# Nanobody substitutions at the surface of 5-hydroxyisourate hydrolase

An arginine stands out at this site on 5-hydroxyisourate hydrolase, offering a binder both a positive charge and a flat surface to lean against. In the starting nanobody, two acidic side chains and a histidine meet it.

Target sequence: MSTSSTASVSTHILDTSIGRPAPGVPVSLSARGGAGWTELGTSATDTDGRCKDLPALPEGTTHVRLGFDTEAYLSAHRDSGAFFPEVTVTFAVVPGEHYHVPLLLNPFGYSVYRGS

Starting nanobody: EVQLVESGGGVVQPGGSLRLSCAASGFRSPSLEEYWYRQAAGIERELIASIFVGIIIYYADSVKGRFTISRDNSENTMYLQMNSLRAEDTGLYYCVKHEFISGSAEDYIDEAHWGQGTLVTVSS

The predicted pose of the binder on its target:
Amino acid sequence: MSTSSTASVSTHILDTSIGRPAPGVPVSLSARGGAGWTELGTSATDTDGRCKDLPALPEGTTHVRLGFDTEAYLSAHRDSGAFFPEVTVTFAVVPGEHYHVPLLLNPFGYSVYRGS
Amino acid sequence: EVQLVESGGGVVQPGGSLRLSCAASGFRSPSLEEYWYRQAAGIERELIASIFVGIIIYYADSVKGRFTISRDNSENTMYLQMNSLRAEDTGLYYCVKHEFISGSAEDYIDEAHWGQGTLVTVSS
Repeated sequence: MSTSSTASVSTHILDTSIGRPAPGVPVSLSARGGAGWTELGTSATDTDGRCKDLPALPEGTTHVRLGFDTEAYLSAHRDSGAFFPEVTVTFAVVPGEHYHVPLLLNPFGYSVYRGS
Repeated sequence: EVQLVESGGGVVQPGGSLRLSCAASGFRSPSLEEYWYRQAAGIERELIASIFVGIIIYYADSVKGRFTISRDNSENTMYLQMNSLRAEDTGLYYCVKHEFISGSAEDYIDEAHWGQGTLVTVSS
């Protein structure tokens, strides 16, 4: 009966300026269950802009942070450089749920939502 | 089983119009990531329009101003209105929708589904 029931996280980066996923963007995951944050690891978006291999969250995690390292992606494909060299998103979690939290990204704006 | 069925393709003269439909069934929740692609013979597939979260729309430069994407949420159907058609619009048109099901860490689904395509031929 007692399997550890922890939350899990995935993400997807969609580039709204070109209507396509954004591949090759490093993504970090951090977790908090007490007073401080623990960095769990880093992955990157694949050719479809998805990141499904983020580390498992520790038992007792109440909050997570996704860090999107957008500098190289935005600089490589734009004359404007990277106005958002990084985007950081923090949200609450409960055990046993999966959280898919995409980033909608363009050179001068972004939106974040929870996928259903 | 998720199914996507495109319809509305056909033969039309340059300057004409067509309206493509993408009827979806079997989705347990609305898709938040939907696309129209096209593919001419011998050419890589081209993204022509996207609709994200049901409201954020992108058009490729090649179709902007001529094509309009829309949805009918009550029928779970996506449309592509194509006006002022040109010979270079000839190709097989695909709809793509992502199925996402949130659940426990081991039970989530995050998959792209492609229709079979509907052929559009623009010729004199």

Residues are numbered sequentially along each chain, not by an antibody scheme. The arginine is target Arg50, salt-bridged to binder Glu33 in the CDR1 loop and Asp110 in CDR3, while CDR2 covers much of the target stretch from Leu14 to Gly19. Every structure and effect on binding here is computed rather than measured. All substitutions are in the binder, and each mutant is built on and compared with the best design so far.

1. What does Ser29Thr/His98Trp do? The modelled interface improves, and both substitutions are kept. In CDR3, binder His98 hydrogen-bonds to target Arg50, whereas tryptophan lies against both Arg50 and Asp48. CDR1 position 29 only grazes target Ser116 either way. A broad aromatic ring suits arginine, so tryptophan is the likelier contributor, though the pair is not separated.

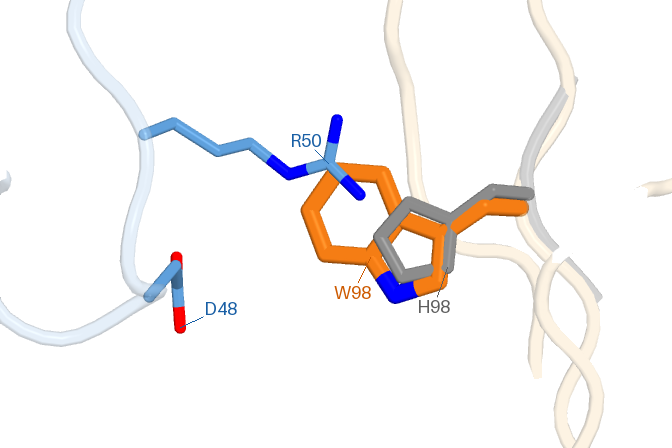
His98Trp beside target Asp48 and Arg50, with the old side chain gray, the new one orange and target residues blue. The close-ups each come from a single predicted structure, whose polar contacts are dashed; the text counts only contacts that most of the models share.

2. How does Phe52Leu/Phe100Tyr fare? Predicted binding is far weaker, with no reliable placement of the nanobody. Phe52 in CDR2 had covered target Leu14, Thr16, Gly19 and Leu104, and Phe100 in CDR3 had met target His98, His100, Gly115 and Ser116. Either the lost ring or the added hydroxyl could be responsible.

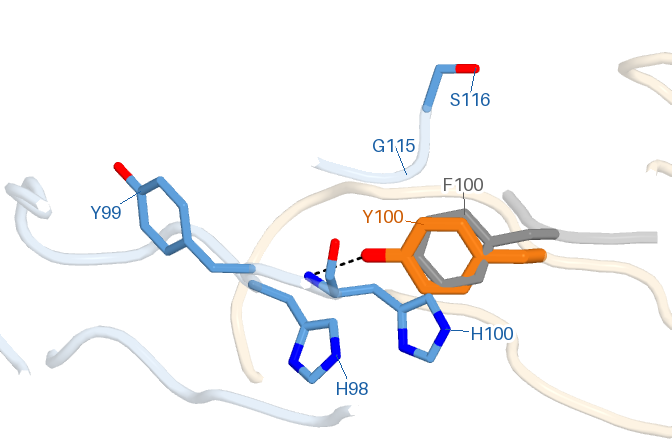
Phe100Tyr with target His98, His100, Gly115 and Ser116.

3. What about Tyr35Leu/Phe52His? The modelled interface deteriorates, and the nanobody sits differently. CDR1 position 35 loses its light contact with target Leu14, Gly19 and Pro21, while His52 leaves phenylalanine's patch and merely brushes target Ser111. A polar ring may suit that patch poorly, but Leu35 could share the blame.

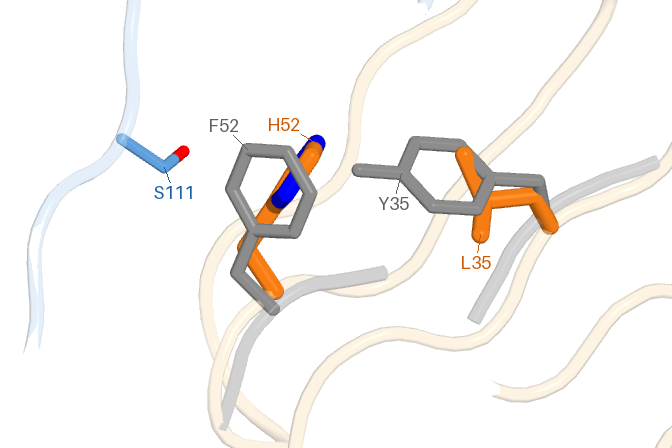
Phe52His and Tyr35Leu with target Ser111, the old binder laid onto the new pose.

4. What follows from Glu33Val/Gly103Lys? Predicted binding is reduced, and the pose becomes uncertain. Valine cannot reproduce Glu33's salt bridge to target Arg50 or its hydrogen bond to His12. In CDR3, lysine may also disturb the backbone hydrogen bond between Gly103 and target His98.

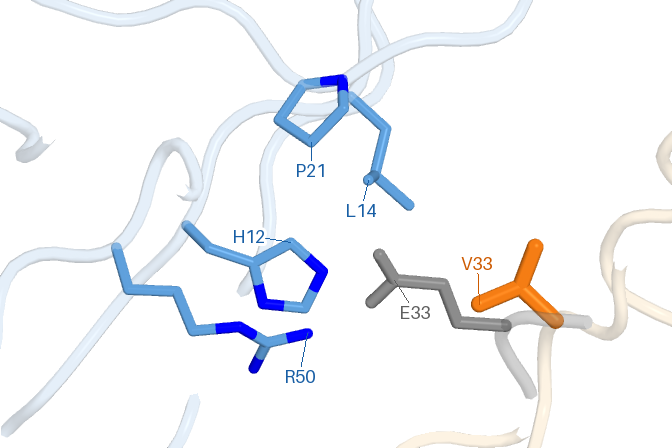
Glu33Val laid onto the earlier pose, with target His12, Leu14, Pro21 and Arg50.

5. How does Tyr58Met compare? It is predicted to be strongly deleterious. The CDR2 tyrosine rests across target Ser17, Ile18 and Gly19, and with methionine no dependable pose emerges. A flexible chain probably covers this stretch less well than a flat ring.

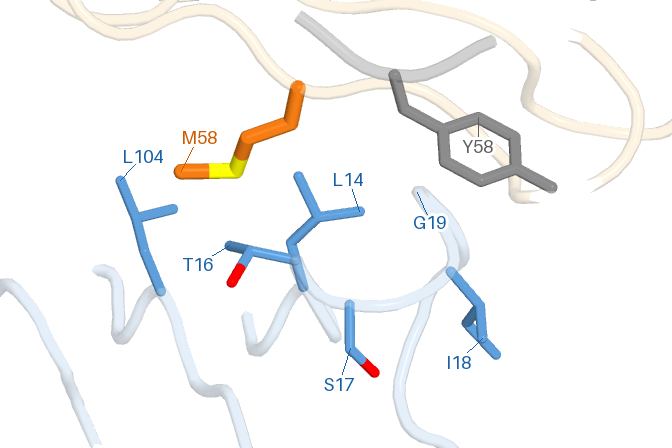
Tyr58Met with target residues including Ser17, Ile18 and Gly19.

6. What happens with Ser104Gly? Predicted binding is stronger, so the glycine stays. This CDR3 position still skims target Gly96 and His98, now Glu97 too, while binder Gly103 loses its backbone hydrogen bond to target His98. These contacts do not explain the gain; glycine may let the loop relax.

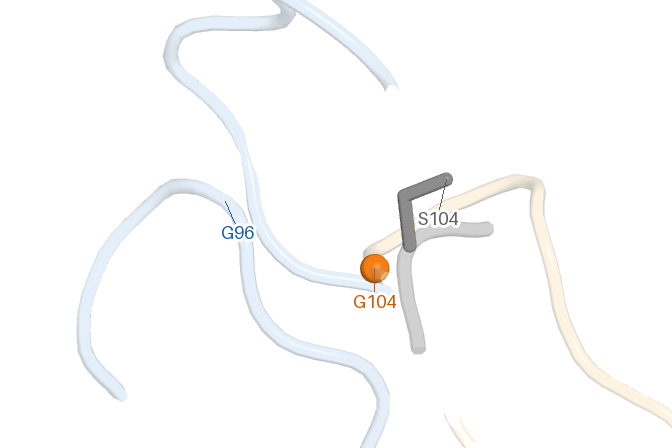
Ser104Gly near target Gly96.

7. What is the effect of Tyr58Phe? The modelled interface improves, making this the best design so far. The ring keeps its contacts with target Ser17, Ile18 and Gly19, although binder Glu33 loses its hydrogen bond to target His12. The hydroxyl appears dispensable, and removing it may make the ring easier to bury.

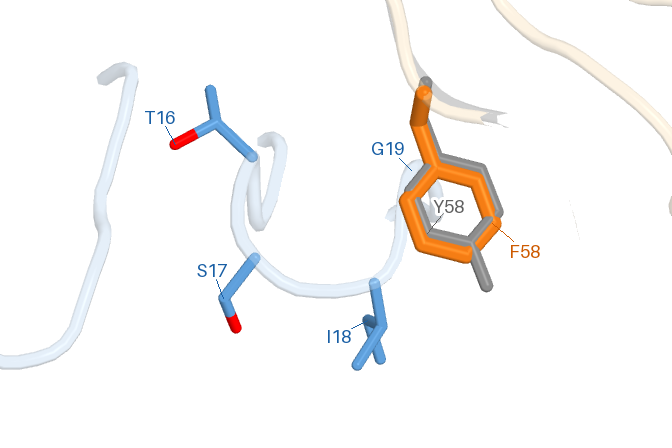
Tyr58Phe beside target Thr16, Ser17, Ile18 and Gly19.

8. How does Ser50Tyr turn out? Predicted binding is sharply reduced, and the nanobody finds no convincing position. The small CDR2 serine sits against target Gly19 and hydrogen-bonds to its backbone. Tyrosine also has a hydroxyl, but is probably too bulky for so close an approach.

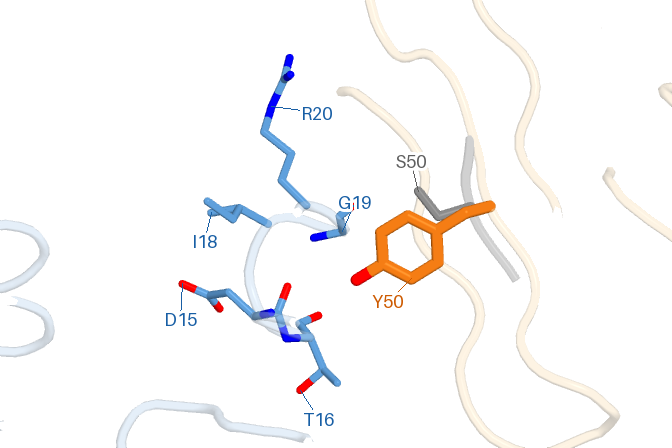
Ser50Tyr laid onto the earlier pose, with target Ile18, Gly19 and Arg20.

9. What does Thr29Tyr bring? It is predicted to be roughly neutral, and Thr29 remains. Threonine now has no consistent contact with the target, and tyrosine only just reaches target Ser116, suggesting a peripheral position.

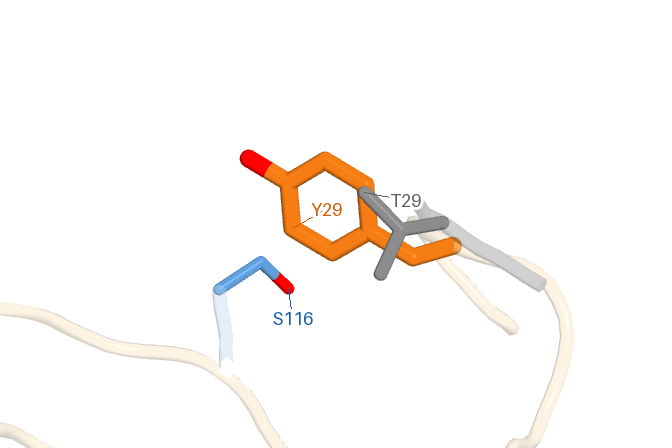
Thr29Tyr near target Ser116.

10. And Tyr35Trp/Gly104Ile? The modelled interface deteriorates severely, leaving no trustworthy pose. Both original residues touch lightly, Tyr35 at target Leu14, Gly19 and Pro21, and Gly104 at target Gly96 through His98. Added bulk at either might cause crowding, and isoleucine also restricts the backbone.

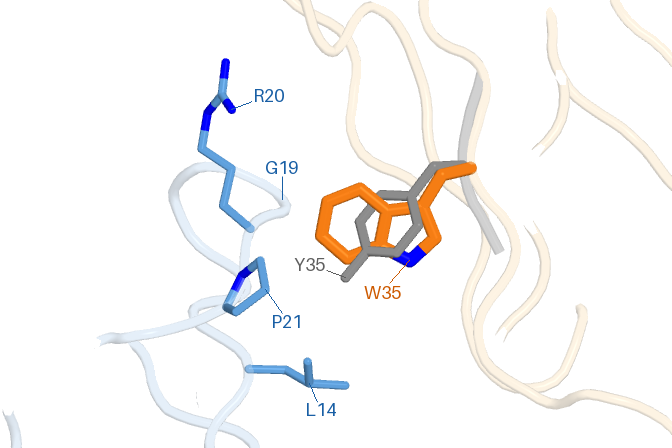
Tyr35Trp laid onto the earlier pose, with target Leu14, Gly19, Arg20 and Pro21.

11. Where does Phe58Leu lead? Predicted binding is much weaker, and the complex cannot be placed with confidence. Leucine is hydrophobic but lacks the flat face that phenylalanine presents to target Ser17, Ile18 and Gly19. Together with the methionine result, this suggests that the aromatic ring matters.

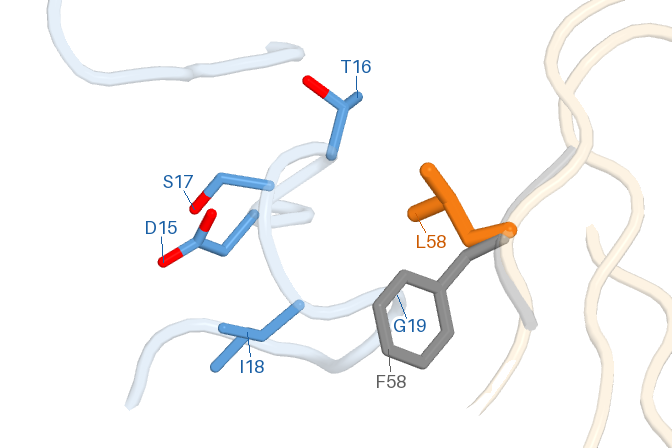
Phe58Leu laid onto the earlier pose, with target Asp15 through Gly19.

12. What comes of Trp98Tyr/Gly104Ser? The pair is predicted to be deleterious. Tyrosine retains target Arg50 but misses Asp48. Binder Gly103 regains its backbone bond to target His98, yet Phe100 loses that histidine, and binder Ala105 loses target Ala7 and Ser8. Both substitutions may contribute, since serine has already ranked below glycine here.

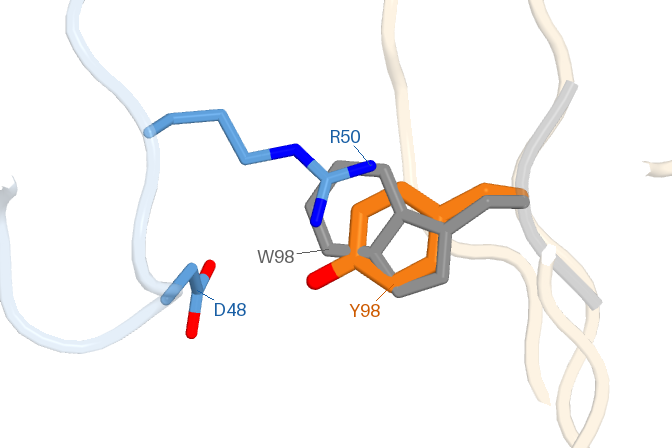
Trp98Tyr beside target Asp48 and Arg50.

13. How does Glu106Pro perform? Predicted binding is improved, and the proline is carried forward. The CDR3 glutamate has no lasting target contact, while proline lightly meets target Ser8 and His98. Neighbouring binder Ala105 gains contact with target Glu97 but loses a backbone hydrogen bond to Ser8. Proline may hold the loop in a favorable shape.

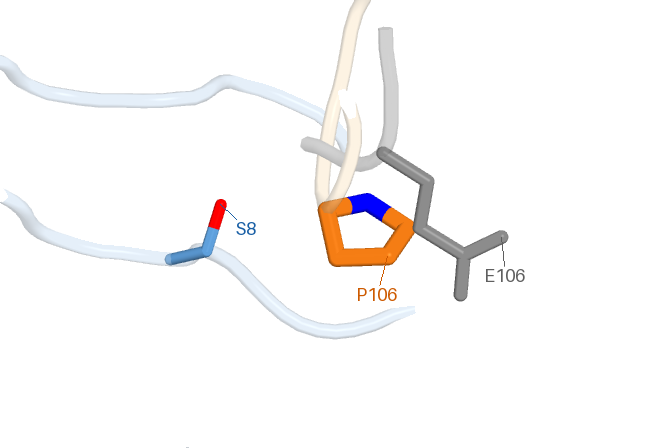
Glu106Pro near target Ser8.

14. What does Trp98Asp do? The modelled interface deteriorates greatly, with no credible pose. Aspartate could in principle pair with target Arg50, but it gives up tryptophan's broad surface. It may also be repelled by target Asp48 and by the binder acids already around the arginine.

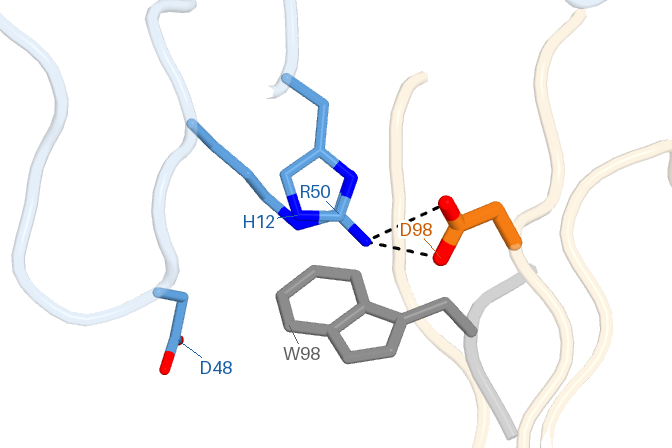
Trp98Asp with target His12, Asp48 and Arg50.

15. What about Phe52Val/Phe100Asn? Predicted binding is far weaker, and the pose is unresolved. The mutant removes one ring from target Leu14, Thr16, Gly19 and Arg20, and another from target His98, His100 and Ser116. Lost packing is the likely cause, although neither position is tested alone.

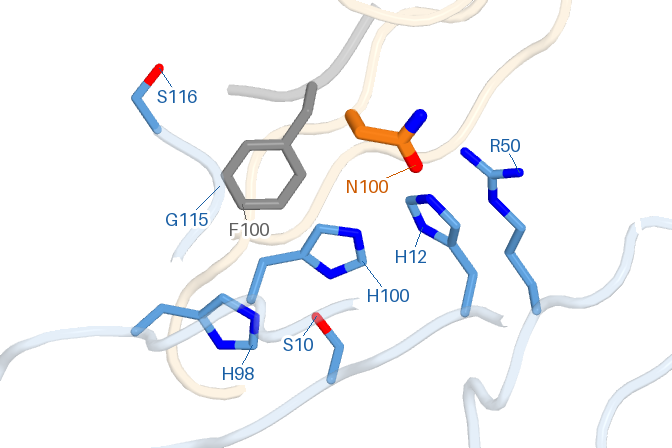
Phe100Asn laid onto the earlier pose, with target residues including His98, His100 and Ser116.

16. How does Ser102Gly fare? Predicted binding is reduced. The CDR3 serine only brushes target His98 and Ser116, and glycine gains a backbone hydrogen bond to the latter. However, binder Ala105 loses its packing against target Gly96 and Glu97, so the loop may shift at a cost greater than the new bond repays.

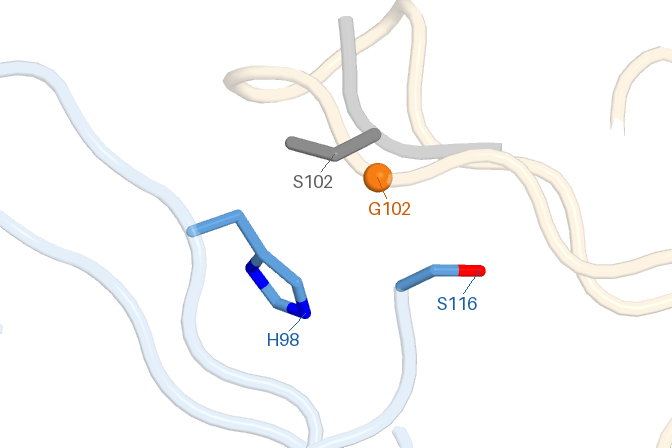
Ser102Gly with target His98 and Ser116.

17. What is the result of Val53Ile? Predicted binding is essentially unchanged, so valine stays. Either CDR2 side chain rests against target Leu104 and Tyr113. The extra carbon seems to be tolerated, and binder Phe52 regains contact with target Leu104 without a clear benefit.

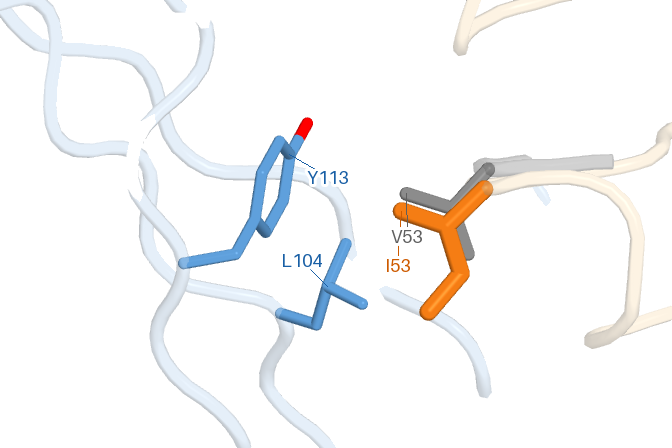
Val53Ile beside target Leu104 and Tyr113.

18. What happens with Trp98Asp/Ala105Ser? The combination is predicted to be highly deleterious and yields no reliable pose. It removes the ring from target Asp48 and Arg50 and alters an alanine nestled against target Ala7, Gly96 and Glu97. Trp98Asp alone has a similar outcome, so the serine's effect cannot be judged.

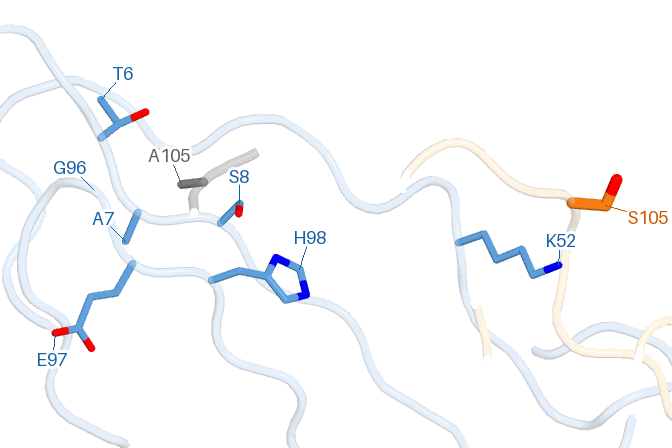
Ala105Ser laid onto the earlier pose, with target residues including Ala7, Gly96 and Glu97.

The best design overall is mutant 13, carrying Ser29Thr/Tyr58Phe/His98Trp/Ser104Gly/Glu106Pro. Its predicted binding is far stronger than that of the start, and its interface is modelled with confidence.

Final sequence: EVQLVESGGGVVQPGGSLRLSCAASGFRTPSLEEYWYRQAAGIERELIASIFVGIIIFYADSVKGRFTISRDNSENTMYLQMNSLRAEDTGLYYCVKWEFISGGAPDYIDEAHWGQGTLVTVSS

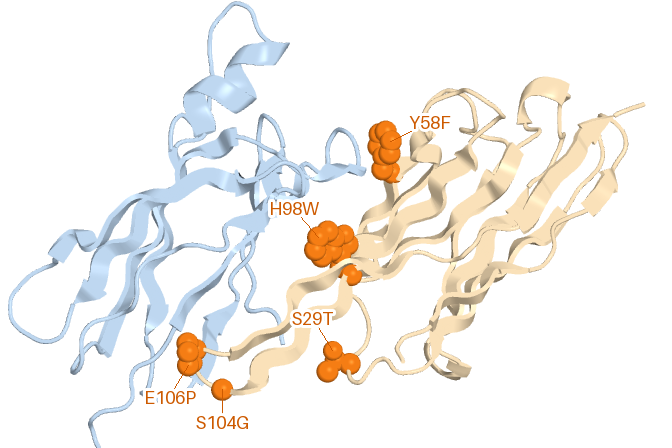
The final complex, with the target pale blue, the binder pale orange and side chains that differ from the start as orange spheres.

What does this target want from a binder? Around target Arg50, the predictions favor a large aromatic at binder position 98, with Glu33 and Asp110 supplying salt bridges. Along target Leu14 to Arg20, they favor a ring at binder position 58, preferably phenylalanine, and a small hydrogen-bonding serine at 50. Valine or isoleucine serves at binder position 53. Binder Phe52 and Phe100 also appear to carry the interface, though that evidence comes only from paired substitutions.

Near target Gly96 to His98, CDR3 shape seems to matter, and the predictions favor binder Ser102, Gly104 and Pro106, with Ala105 lying against the target. They argue against aspartate at binder position 98, a bulky residue at 50 and a non-aromatic one at 58, and against enlarging 35 and 104 together.